Researcher: The target is the Streptomyces immunity protein Imm1, or possibly one domain of it: MIESWVLSDATAPMSPGAVVATLRTRIGGGQCETWLTSSSGRSLAIVSNTERAMVMLLDGAGDPGEHAVDPGAEGRSGGFVLANGQSDEYPDEDTVPLAEAFRIVAHIFAAGSPPADAAWAVDRAS

The starting binder is a nanobody, numbered sequentially along its chain: QVQLVESGGGLVQAGGSLRLSCAASGYVSSIKTVGWYRQAPGKERELVAGIYWESGVTYYADSVKGRFTISRDNAKNTVYLQMNSLKPEDTAVYYCAALVLRGGLGPYWGQGTQVTVSS

How does it sit?

Modeller: The structures and binding effects here are all inferred by computation, not observed. In CDR1, binder K32 forms a salt bridge with target E33. Binder T33 and framework Y37 hydrogen-bond to the backbone of target G62, and Y52 in CDR2 to target S43. In CDR3, L99 and L101 rest on a largely hydrophobic patch including target W35, M54, M56 and L58.

Researcher: Is complex formation favoured or disfavoured by S30A and Y52M?

Modeller: Favoured, by prediction, so this becomes the template. Binder M52 gives up the tyrosine's hydrogen bond to target S43 but keeps touching A61, while A30 loses a faint contact with target Q86. Flexible methionine may fit this loop more easily, though neither change is tested alone.

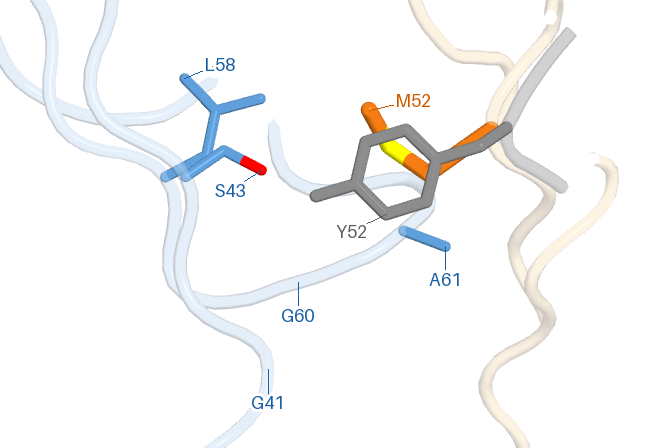
Y52M near target S43, G60 and A61, with the old side chain gray, the new one orange and target residues blue. Only one of the repeated predictions is pictured each time, with dashes for its possible hydrogen bonds; only those that persist from model to model count as bonds in the text.

Researcher: Which direction does binding move with K32F and L105S?

Modeller: Sharply downward in the prediction, with no reliable bound structure. Phenylalanine cannot replace the salt bridge to target E33, and small, polar serine probably cannot cover target M54, M56 and H67 as leucine does from CDR3.

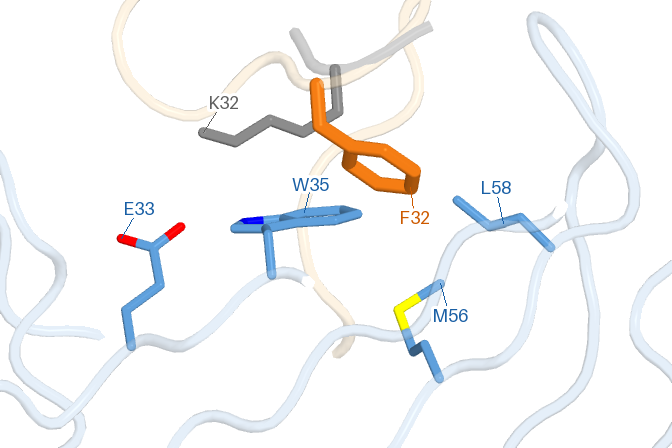
K32F beside target E33 and W35.

Researcher: Could Y27I and R102K give the binder a tighter hold?

Modeller: Yes, a much tighter predicted hold, and this is the new template. Position 27 goes from grazing target Q86 to no lasting contact. K102 loses arginine's salt bridge to target D88 and hydrogen bond to Q86. Meanwhile, binder L101 gains target L82, and the G103 backbone bonds to target R76. CDR3 may settle better, but the contacts do not fully explain the gain.

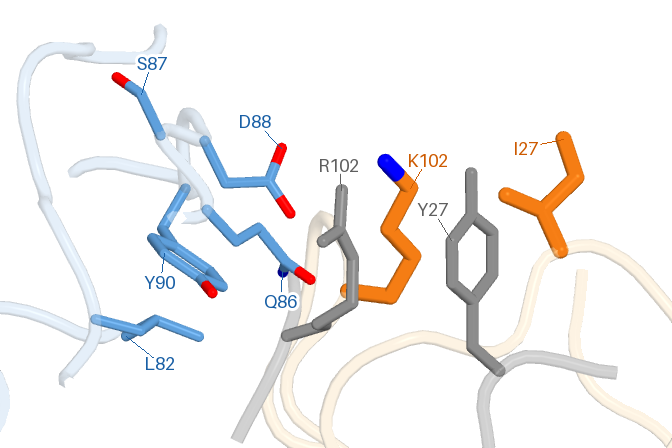
R102K and Y27I, with target Q86, D88 and Y90.

Researcher: Do G103A and L105R favour or disfavour the complex?

Modeller: They strongly disfavour it in the model. A103 touches target M54 and H67 but loses glycine's backbone hydrogen bonds to R76 and D88. R105 leaves leucine's hydrophobic patch and lies near target R76, where like charges probably repel.

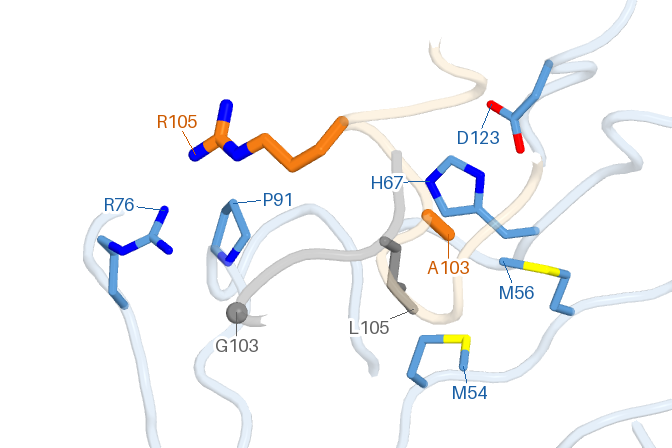
G103A and L105R near target M54, H67 and R76, with the old binder overlaid on the new pose.

Researcher: Which way does binding go with A30L and I51W?

Modeller: Steeply downward, as computed. Binder position 30 only grazes target L82 and Q86 before and after, as position 51 does A61 and G62. Backbone bonds from binder S29 to target N84 and binder G103 to target R76 disappear, so the added bulk may disturb the loops indirectly.

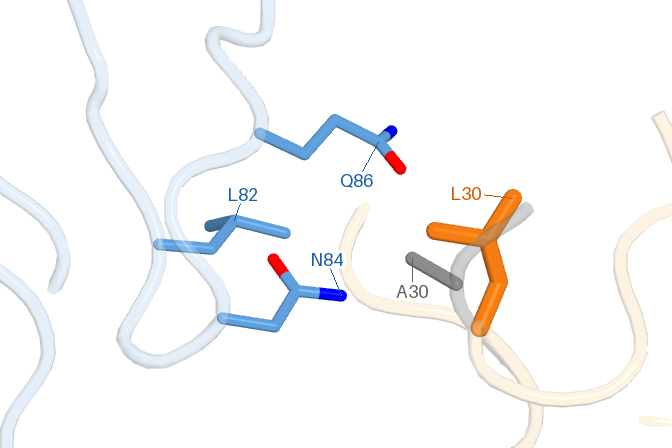
A30L beside target L82, N84 and Q86.

Researcher: Could L99I and G103S tighten the hold?

Modeller: No, the expected hold is far looser. Binder position 99 shifts from target L58 to G62 and P64, and S103 loses the backbone bonds to target R76 and D88. Binder L105 also comes off target M54, M56 and H67, suggesting that CDR3 is displaced.

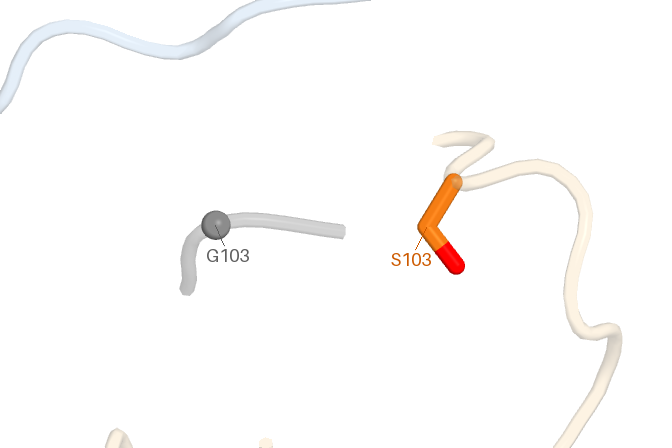
G103S, with the old binder overlaid on the new pose and no target residue near enough to draw.

Researcher: How does complex formation respond to V34S and I51P?

Modeller: It is predicted to be heavily disfavoured, and no credible pose emerges. The original side chains, in CDR1 and CDR2, only skim the target's G62 loop. They probably support the nanobody's core, which polar serine or strand-disrupting proline could weaken.

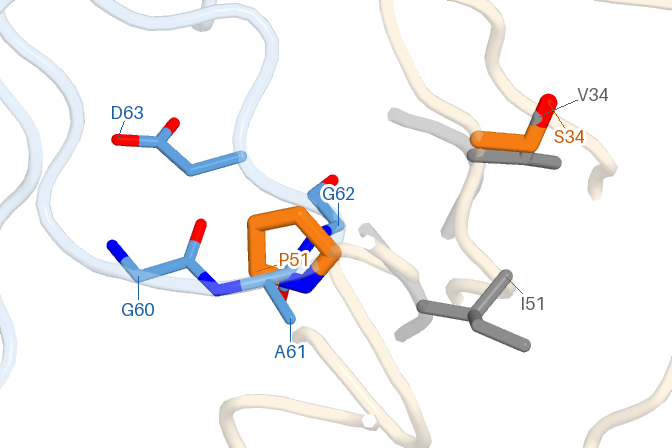
I51P and V34S near target A61 and G62, overlaid on the earlier pose.

Researcher: Where does binding move with L99I and G106R?

Modeller: Nowhere much; the prediction stays about flat and the template stands. I99 again trades target L58 for G62 and P64, while R106 loses glycine's slight contact with target D123. Since L99I is tolerated here, G103S is the likelier cause of the earlier drop.

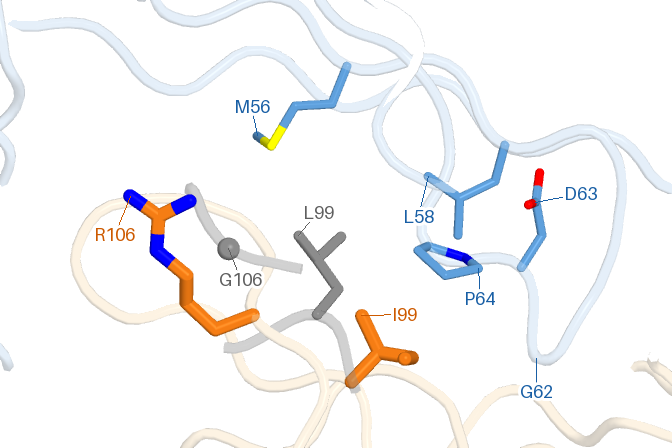
L99I and G106R, with target L58, G62 and P64.

Researcher: Might Y59L and G103R give a tighter hold?

Modeller: No, a looser one is predicted. Binder position 59, in CDR2, stays in light contact with target A61. R103 loses the backbone bonds to target R76 and D88 and merely brushes E89 and Y90. A long, positive side chain may be awkward near R76.

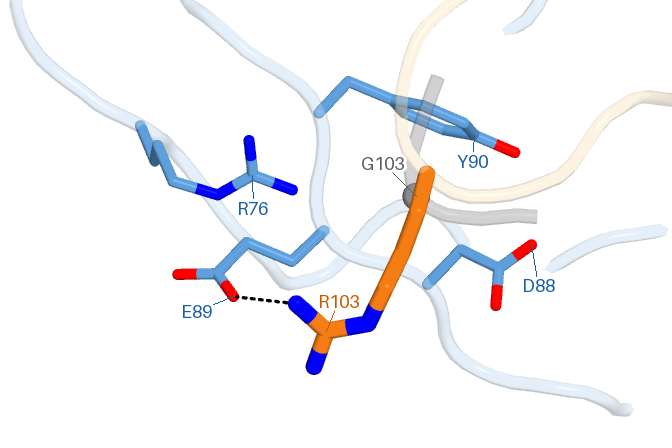
G103R with target R76, D88, E89 and Y90.

Researcher: Is the complex favoured by T58I and L105S?

Modeller: It is strongly disfavoured in the computation. Binder position 58 grazes target A61 either way, but S105 keeps none of leucine's contacts with target M54, M56, H67 and D94. That lost packing is the likelier cause.

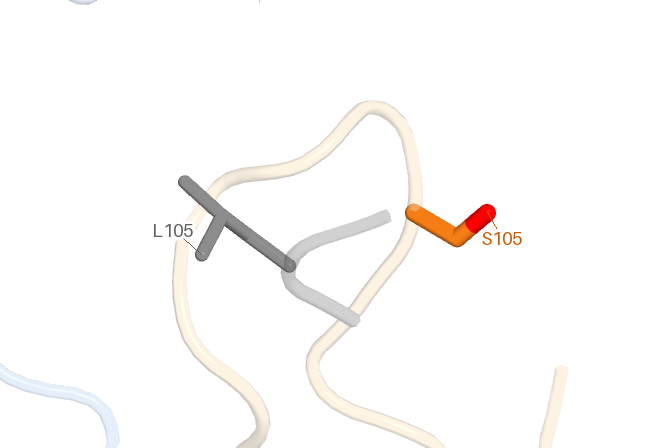
L105S, with the old binder overlaid on the new pose and no target residue within drawing range.

Researcher: Which direction do G35E and M52V take binding?

Modeller: Far downward, by prediction, without a dependable pose. Binder G35 sits by target G62, where a charged side chain may find no room. Valine may also be too short to reach target W35 and A61 as binder M52 does.

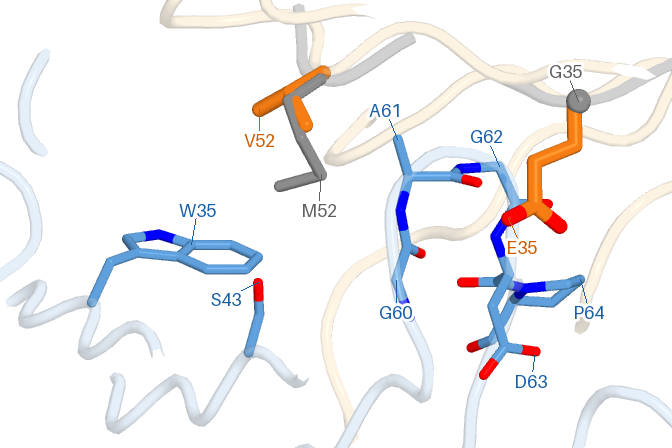
M52V and G35E near target W35, A61 and G62, overlaid on the earlier pose.

Researcher: Could L105E and P107N firm up the hold?

Modeller: No, the modelled hold is much looser. E105 gains a salt bridge to target R76 but abandons M54, M56 and H67. N107 keeps target P64 and loses D123. With serine, arginine and glutamate all in weaker designs, binder position 105 seems to need hydrophobic bulk.

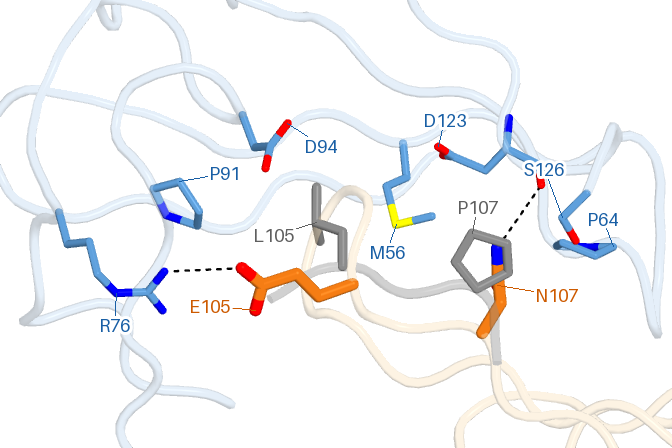
L105E and P107N, with target M56, P64, R76 and D123.

Researcher: Do T33S and M52Y favour formation of the complex?

Modeller: They are predicted to disfavour it severely, leaving no trustworthy pose. Serine keeps the hydroxyl that binder T33 offers to target G62, but lacks the methyl that may position it. Tyrosine at 52 is accommodated in the starting design, so its bulk near target W35 and A61 may not be the whole explanation.

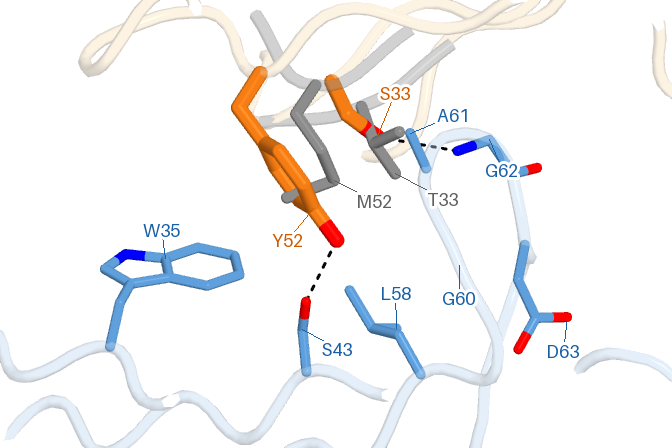
M52Y and T33S near target W35, A61 and G62.

Researcher: Which way does binding move with G103N and P107F?

Modeller: Upward in the prediction, and both changes enter the template. N103 keeps the backbone bonds to target R76 and D88, rests against D88 and adds a hydrogen bond to the backbone of target E89. F107 retains target P64 but loses D123. Asparagine can adopt glycine-like backbone shapes more readily than alanine, serine or arginine, which may explain the difference, though F107 could contribute too.

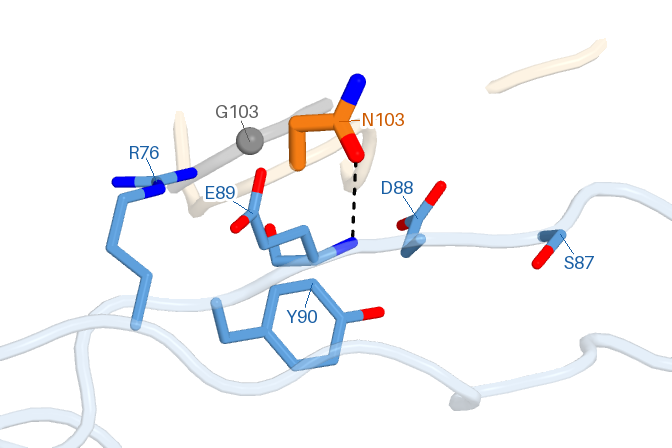
G103N with target R76, D88 and E89.

Researcher: Could T33L and L101T strengthen the hold?

Modeller: No, a far looser hold is expected, with no convincing pose. Leucine at binder position 33 has no hydroxyl for target G62. Threonine at 101 is shorter and more polar than the leucine lying against target M54, L82 and Y90. Either loss could matter.

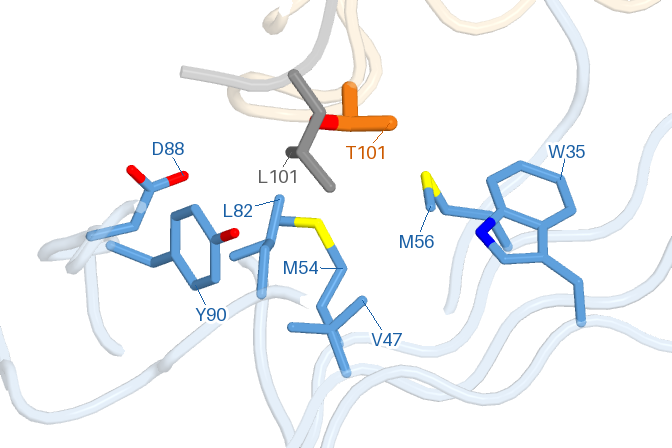
L101T near target M54, L82 and Y90, overlaid on the earlier pose.

Researcher: Is complex formation helped or hindered by T58Q and G104A?

Modeller: Neither; predicted formation is essentially unaffected, so the template is kept. Before and after, binder position 58 just brushes target A61, and 104 brushes target E89 and Y90. Both look peripheral enough to accept these changes.

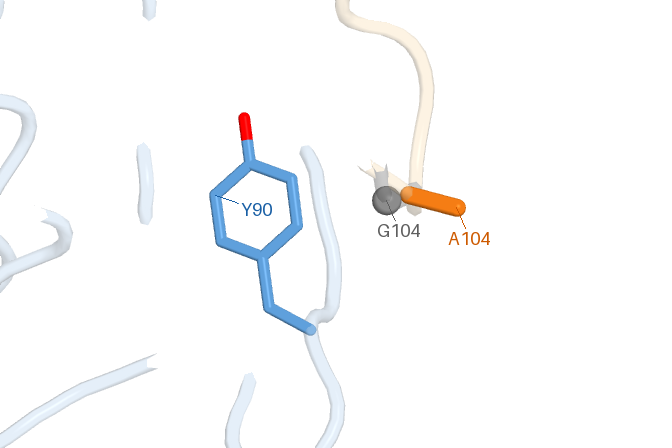
G104A beside target Y90.

Researcher: In which direction do G35W and Y59E send binding?

Modeller: A long way downward, as modelled, with no reliable complex. Tryptophan at binder position 35 probably crowds target G62, as glutamate may do there. E59 also replaces a ring resting on target A61 with a charge.

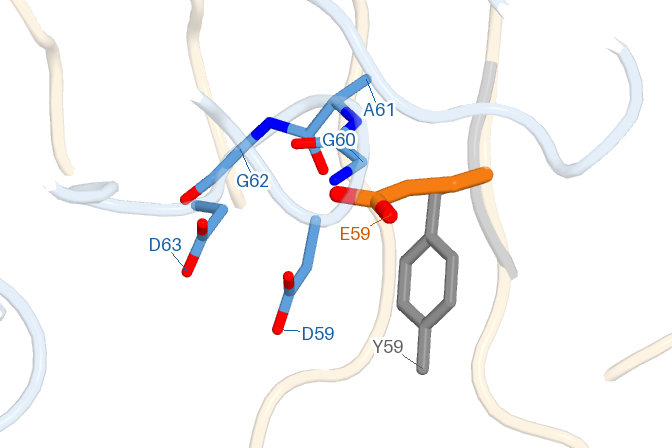
Y59E near target G60, A61 and G62, overlaid on the earlier pose.

Researcher: Which design comes out best overall?

Modeller: The template carrying Y27I, S30A, Y52M, R102K, G103N and P107F. It is predicted to bind far better than the start, with a confidently modelled interface: QVQLVESGGGLVQAGGSLRLSCAASGIVSAIKTVGWYRQAPGKERELVAGIMWESGVTYYADSVKGRFTISRDNAKNTVYLQMNSLKPEDTAVYYCAALVLKNGLGFYWGQGTQVTVSS

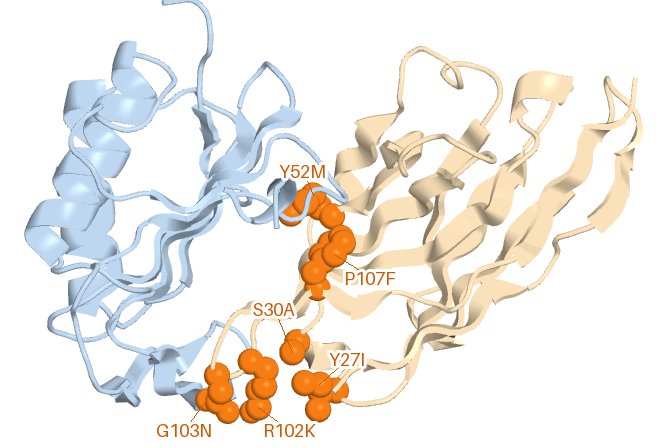
The final complex, with the target pale blue, the binder pale orange and side chains that differ from the start as orange spheres.

Researcher: What does this target want from a binder?

Modeller: With every change made in a pair, single positions remain inferences. The predictions favour hydrophobic CDR3 side chains: L105 on target M54, M56 and H67, L101 on target M54, L82 and Y90, and leucine or isoleucine at 99. They favour asparagine, or else glycine, at binder position 103, bonding through its backbone to target R76 and D88. The best design also has K102 on target Q86 and F107 on target P64.

Around the target's G62 loop, they favour hydrogen bonds from binder T33 and Y37, flexible M52, and glycine at binder position 35. Binder K32 supplies a positive partner for target E33.

They weigh against polar or charged residues at binder position 105, positive charge near target R76, crowding of target G62, and disturbing binder V34 and I51, which seem to support the fold. A salt bridge alone is no guide: one design improves while losing one, and another worsens while gaining one.